Biochemist: The target, an archaeal YhbY family RNA-binding protein, offers a site crowded with lysines and arginines, whose long greasy stems end in positive charges. How can a nanobody grip that?

Target: MSREFKPSVRIGKTGLTDGITEEIKGQLKSRILVKIKMNKGIYDREARIQIWEHLEQETGATLVMSRGNVGVLWLN

Starting nanobody: QVQLVESGGGLVQAGGSLRLSCAASGSISSMPDMGWYRQAPGKQRELVAAIEDNGYIDYADSVKGRFTISRDNAKNTVYLQMNSLKPGDTAVYYCNLELYALFSNDQYWGQGTQVTVSS

Backbone model:
């Protein structure tokens, strides 16, 4: 039995825009966890690490899971 | 517990077409993300086309306009129509399926099907 937790935010070809960052902040206010997916084939490992670090800095949230192109932010 | 069966690969001359199919079976409890990747010898595996559970479609720039991904949700089958094939499309093509769990993402891969485009 698995519990589904689908991404609710996507980071596409245009990258991590201010609009996406504000969307993530908005979701973090109403949710404990926000799962974010980066489009496959666009971001290498180093780019993904930089995006997660930038998101932690901008949102104040903590990255509590990352696997491939998907990560989960938590704002206590 | 998901199995992916690819078919449709082969040898074709430049300018030709091929249609790949990937049928998924097993414990698929939600609509998956599915897609096609390829790997040529000595190169990293790269995304070719993806179709997400919400219908979002993405293509690698190198295939956009030539390849079309589609899905039959009733059959859990994804297709890749490859037109105007070039020798640079030569690779092993892999089907990918991704399911989302609370603290993990389960990925499944097919064994691959060879596509060879002769000049």
């Amino acid at each position: 039995m698995s519990r589904e937790f689908k991404p609710s935010v996507r980071i596409g070809k245009t990258g991590l825009t201010d609009g996406i960052t504000e969307e993530i902040k908005g979701q973090l206010k109403s949710r404990i966890l926000v799962k974010i997916k980066m489009n496959k084939g666009i971001y290498d490992r180093e780019a993904r690490i930089q995006i997660w670090e930038h998101l932690e800095q901008e949102t104040g949230a903590t990255l509590v899971m990352s696997r491939g192109n998907v990560g989960v932010l938590w704002l206590n | 517990q998901v199995q992916l069966v690819e078919s449709g690969g082969g040898l074709v001359q430049a300018g030709g077409s091929l249609r790949l199919s990937c049928a998924a079976s097993g414990s698929i409890s939600s609509m998956p993300d599915m897609g096609w990747y390829r790997q040529a010898p000595g190169k990293q595996r790269e995304l070719v086309a993806a179709i997400e559970d919400n219908g979002y479609i993405d293509y690698a720039d190198s295939v956009k306009g030539r390849f079309t991904i589609s899905r039959d949700n009733a059959k859990n089958t994804v297709y890749l129509q490859m037109n105007s094939l070039k020798p640079g499309d030569t690779a092993v093509y892999y089907c990918n399926l991704e399911l989302y769990a609370l603290f993990s993402n389960d990925q499944y891969w097919g064994q691959g099907t060879q596509v060879t485009v002769s000049s």

Structural biologist: It starts without a reliable pose. All structures and binding effects here come from computation, not measurement. Replacements are in the binder, and numbering runs sequentially along each chain.

Biochemist: What about methionine 31 to isoleucine, aspartate 53 to tyrosine and alanine 101 to glycine?

Structural biologist: This candidate comes out ahead in the prediction and becomes the incumbent. A pose emerges: the backbones of Ile31 in CDR1 and Gly101 in CDR3 hydrogen-bond to target Lys6 and Lys35, respectively. Tyr53 in CDR2 rests on target Lys6 and bonds to the Pro7 backbone. Individual credit is unclear.

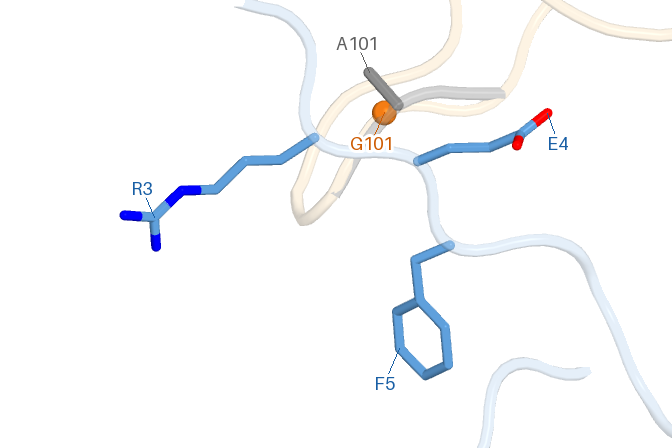
Alanine 101 to glycine near target Arg3, Glu4 and Phe5, with old side chains gray, new ones orange and target residues blue. Each close-up shows one of several predicted models, with close polar atoms joined by dashes; the description keeps to bonds found in a majority of the models.

Biochemist: Tyrosine 56 to threonine, aspartate 58 to asparagine and asparagine 105 to proline?

Structural biologist: Predicted affinity decreases, and the pose becomes uncertain. In the incumbent, CDR2's Tyr56 lies against target Arg10 and Asn39, Asp58 pairs with target Lys13, and CDR3's Asn105 bonds to target Lys35. Any of these losses could matter.

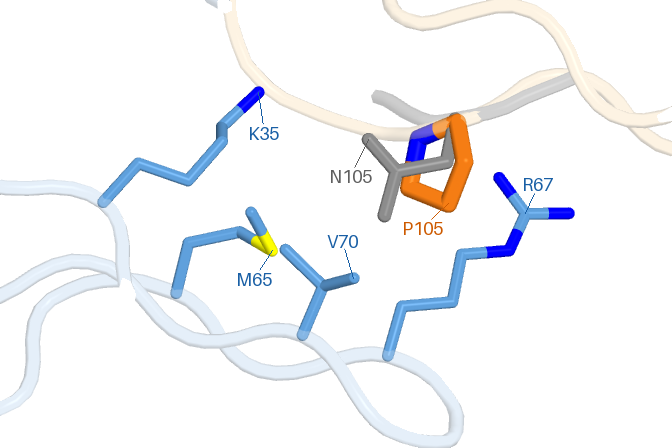
Asparagine 105 to proline near target Lys35, Met65, Arg67 and Val70.

Biochemist: Aspartate 58 to asparagine and asparagine 105 to proline, with tyrosine 100 to leucine?

Structural biologist: The modelled interface deteriorates, leaving no dependable pose. CDR3's Tyr100 covers target Lys6 and Pro7 and hydrogen-bonds to Lys37; leucine has neither its ring nor its hydroxyl.

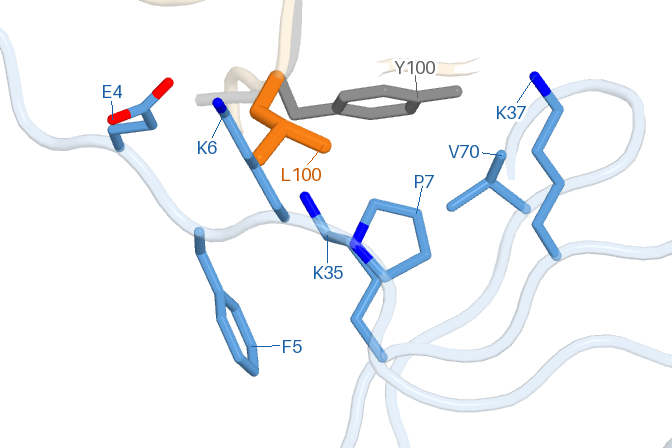
Tyrosine 100 to leucine, overlaid on the incumbent's pose, with target Lys6, Pro7 and Lys37.

Biochemist: Glutamate 98 to aspartate alone?

Structural biologist: That is predicted to diminish binding. Glu98 in CDR3 forms salt bridges with target Lys37 and Lys40, whereas the variant has no clear pose. The charge is unchanged, so reach probably matters.

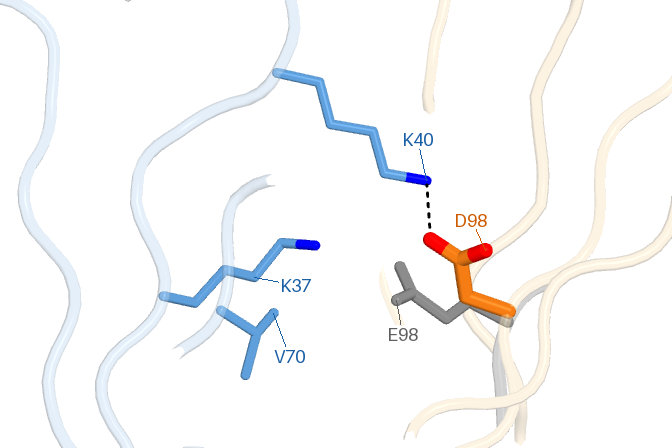
Glutamate 98 to aspartate near target Lys37 and Lys40.

Biochemist: Tyrosine 56 to threonine, tyrosine 100 to leucine and glycine 101 to alanine?

Structural biologist: This comes out far behind in the prediction, its placement unresolved. Both contacting rings go, and a methyl group may hinder the backbone conformation that lets Gly101 reach target Lys35.

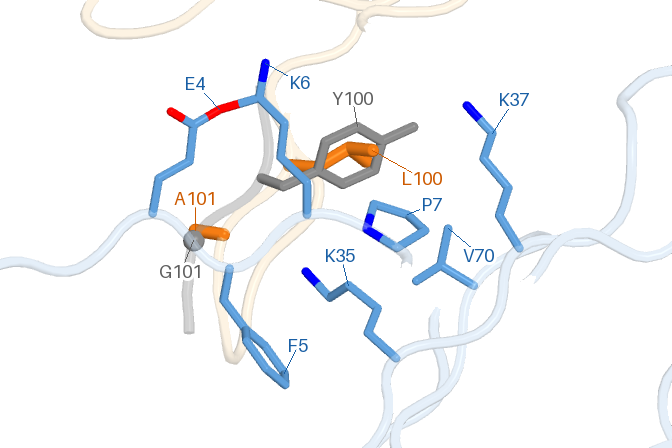
Tyrosine 100 to leucine and glycine 101 to alanine near target Phe5, Lys35 and Lys37.

Biochemist: Aspartate 58 to glutamine, tyrosine 100 to lysine and glycine 101 to leucine?

Structural biologist: Predicted affinity decreases sharply, and no pose is trustworthy. The acid paired with target Lys13 disappears, a positive charge arrives where Tyr100 meets target Lys37, and position 101 gains bulk. Each could contribute.

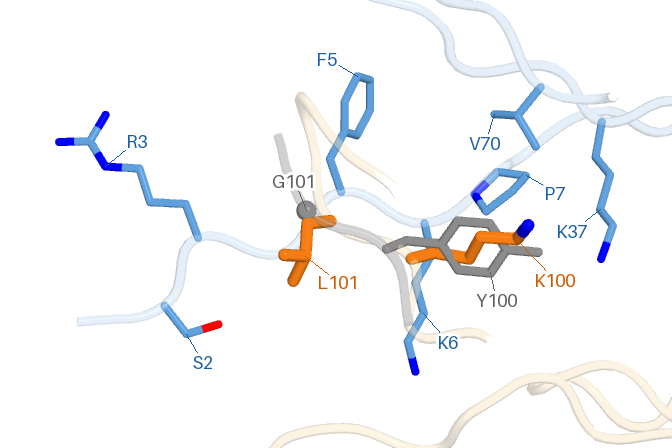
Tyrosine 100 to lysine and glycine 101 to leucine, overlaid on the incumbent's pose, with target Phe5, Lys6 and Lys37.

Biochemist: Aspartate 58 to asparagine, leucine 102 to glycine and asparagine 105 to proline?

Structural biologist: The modelled interface improves, giving a new incumbent. Asn58 trades the salt bridge for a bond to the target's Lys40 backbone. Position 102 stops leaning on target Arg3 and Phe5, and its backbone bonds to Lys35. Pro105 settles against target Met65, Arg67 and Val70, a suitable bed for a nonpolar ring. Binder Asp33 also pairs with target Lys40, though some contacts with Glu4 and Lys6 vanish. Since Asn58 and Pro105 appear in earlier losing candidates, glycine's flexibility may enable this rearrangement.

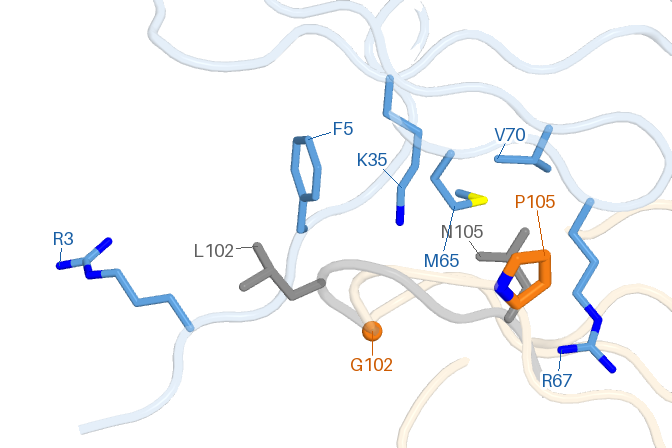
Asparagine 105 to proline and leucine 102 to glycine near target Phe5, Lys35, Met65, Arg67 and Val70.

Biochemist: Aspartate 106 to glutamate?

Structural biologist: Predicted affinity is essentially unchanged, so the incumbent stays. Neither acid at this CDR3 position touches the target consistently.

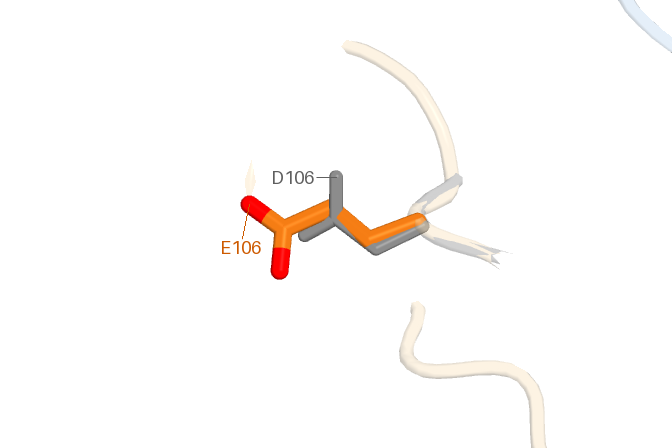
Aspartate 106 to glutamate, with no target residue close enough to draw.

Biochemist: Tyrosine 56 to phenylalanine, tyrosine 100 to tryptophan and glycine 101 to alanine?

Structural biologist: These are predicted to destabilize the complex greatly, and the pose is lost. Tyr56 touches target Asn39, Tyr100 fits among target Pro7, Lys37 and Val70, and Gly101 now bonds backbone to backbone with target Phe5. Extra bulk at 100 or 101 may disrupt that fit.

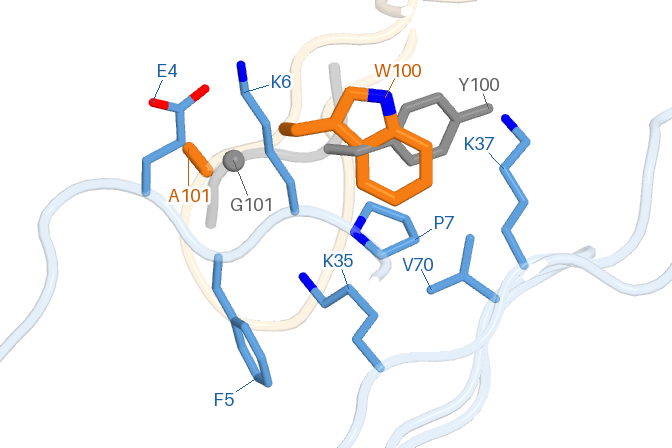
Tyrosine 100 to tryptophan and glycine 101 to alanine near target Phe5, Pro7, Lys37 and Val70.

Biochemist: Tyrosine 56 to threonine, tyrosine 100 to leucine and glutamine 107 to aspartate?

Structural biologist: Together they are predicted to boost binding, and all carry forward. Thr56 only grazes the target. Leu100 keeps the backbone bond to target Lys35 and the packing on Lys37, while giving up tyrosine's other contacts. In CDR3, Asp107 forms a salt bridge with target Arg67, where glutamine had no lasting partner. Evidently neither tyrosine is essential in this setting.

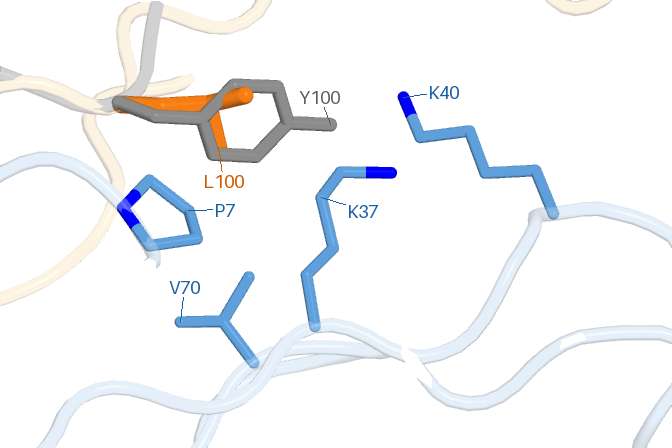
Tyrosine 100 to leucine near target Pro7, Lys37, Lys40 and Val70.

Biochemist: Leucine 99 to aspartate?

Structural biologist: Predicted affinity increases, and this becomes the incumbent. Neither residue at this CDR3 position holds a target contact. Elsewhere, binder Ser29 and Ser30 gain contacts with target Glu4, and Ile31 with Lys6, while Asp33 loses its bridge to Lys40. A loop adjustment or general attraction to the basic surface could be responsible.

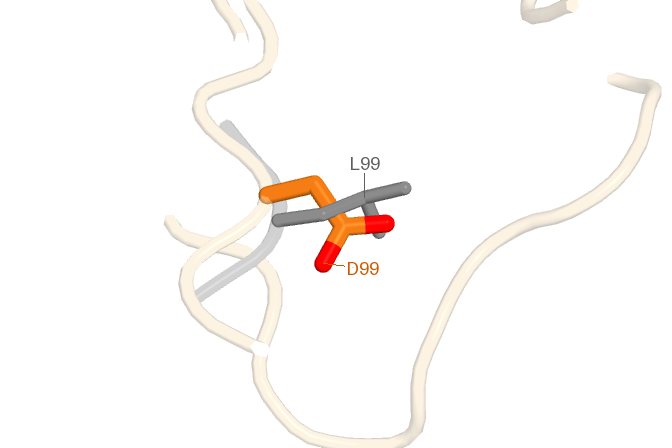
Leucine 99 to aspartate, with no target residue close enough to draw.

Biochemist: Isoleucine 31 to arginine?

Structural biologist: The modelled interface deteriorates badly. Ile31 lies against target Lys6, but arginine finds no steady partner, and binder Ser30 loses a hydrogen bond to target Glu4. New salt bridges elsewhere do not compensate. Arginine probably replaces useful nonpolar contact with repulsion.

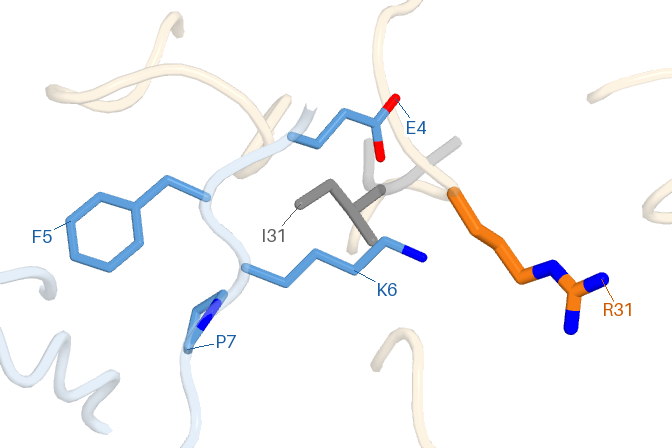
Isoleucine 31 to arginine near target Glu4, Phe5, Lys6 and Pro7.

Biochemist: Proline 32 to tyrosine with aspartate 106 to glutamate?

Structural biologist: The pair is predicted to stabilize the complex and joins the incumbent. Neither position contacts the target steadily, before or after, but binder Asp33 regains its bridge to target Lys40. Given the earlier neutral result at 106, a reshaped CDR1 is a plausible but unproven cause.

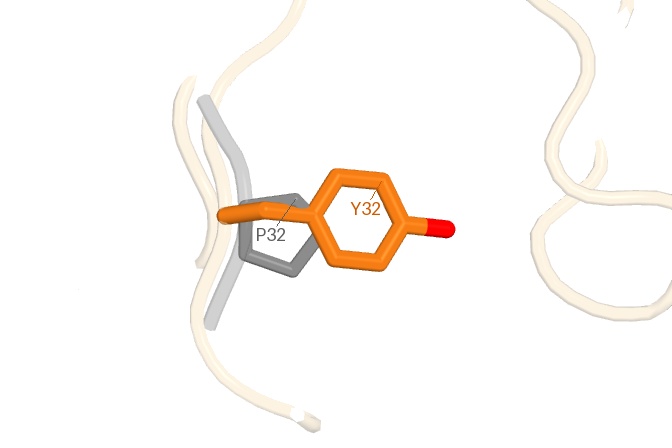
Proline 32 to tyrosine, with no target residue close enough to draw.

Biochemist: Aspartate 33 to tyrosine, tyrosine 53 to leucine and proline 105 to methionine?

Structural biologist: Predicted affinity decreases steeply, with no credible pose. The candidate gives up Asp33's bridges to target Lys37 and Lys40, Tyr53's packing on target Pro7 and Lys37 and bond to Arg10, and Pro105's rigid ring. Their effects cannot be separated.

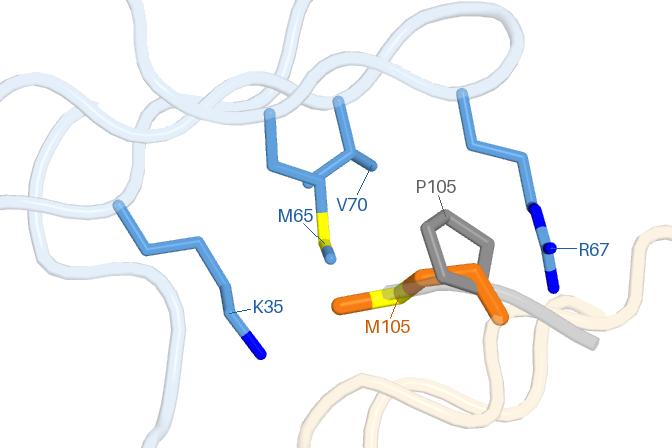
Proline 105 to methionine near target Met65, Arg67 and Val70.

Biochemist: Tyrosine 53 to aspartate, asparagine 54 to tyrosine and phenylalanine 103 to leucine?

Structural biologist: That lands far behind in the prediction. Asp53 merely brushes target Arg10, as does position 54 with either side chain. In CDR3, Phe103 spans target Phe5, Met65 and Val72, while leucine reaches only Phe5. Lost aromatic packing is a likely cost.

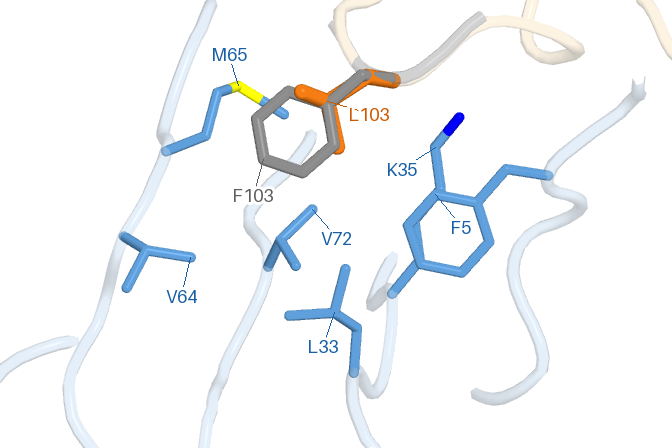
Phenylalanine 103 to leucine near target Phe5, Met65 and Val72.

Biochemist: Tyrosine 53 to leucine, glycine 101 to methionine and proline 105 to phenylalanine?

Structural biologist: These are predicted to diminish binding severely. Leu53 loses hold of the target, and Met101 exchanges the backbone bond with target Phe5 for packing on Arg3 and Glu4. Phe105 covers more of the target than proline, adding Lys35, Ser66 and Val72, but CDR1 loses contacts with target Glu4. Broader contact in one place apparently cannot offset losses elsewhere.

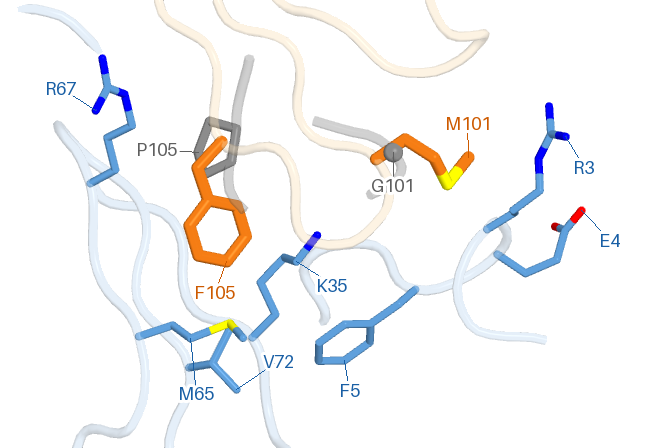
Proline 105 to phenylalanine and glycine 101 to methionine near target Arg3, Glu4, Phe5, Met65 and Val72.

Biochemist: Which design leads overall?

Structural biologist: The incumbent that gained Tyr32 and Glu106, which comes out far ahead of the start in the prediction and has a well-defined modelled interface.

Final nanobody: QVQLVESGGGLVQAGGSLRLSCAASGSISSIYDMGWYRQAPGKQRELVAAIEYNGTINYADSVKGRFTISRDNAKNTVYLQMNSLKPGDTAVYYCNLEDLGGFSPEDYWGQGTQVTVSS

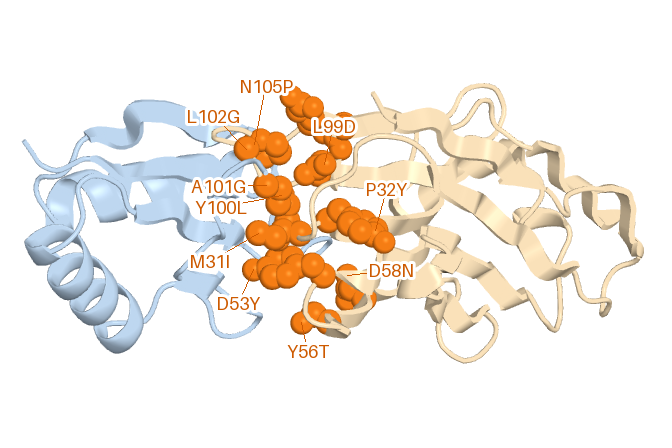
The final complex, with the target pale blue, the binder pale orange and side chains differing from the start as orange spheres.

Biochemist: What does this target want from a binder?

Structural biologist: The predictions favor acids at binder positions 33, 52 and 98 facing target Arg10, Lys37 and Lys40, with glutamate's reach at 98. Another acid at 99 helps indirectly. They favor nonpolar Ile31 against target Lys6, aromatic Tyr53 against Pro7 and Lys37, and Phe103 and Pro105 on the hydrophobic patch around Met65. Glycines at 101 and 102 seem to let the binder's backbone bond to target Phe5 and Lys35. The predictions disfavor arginine at 31 and a shorter acid at 98, and, less certainly because those replacements come in groups, any side chain at 101 or loss of the rings at 53 and 103.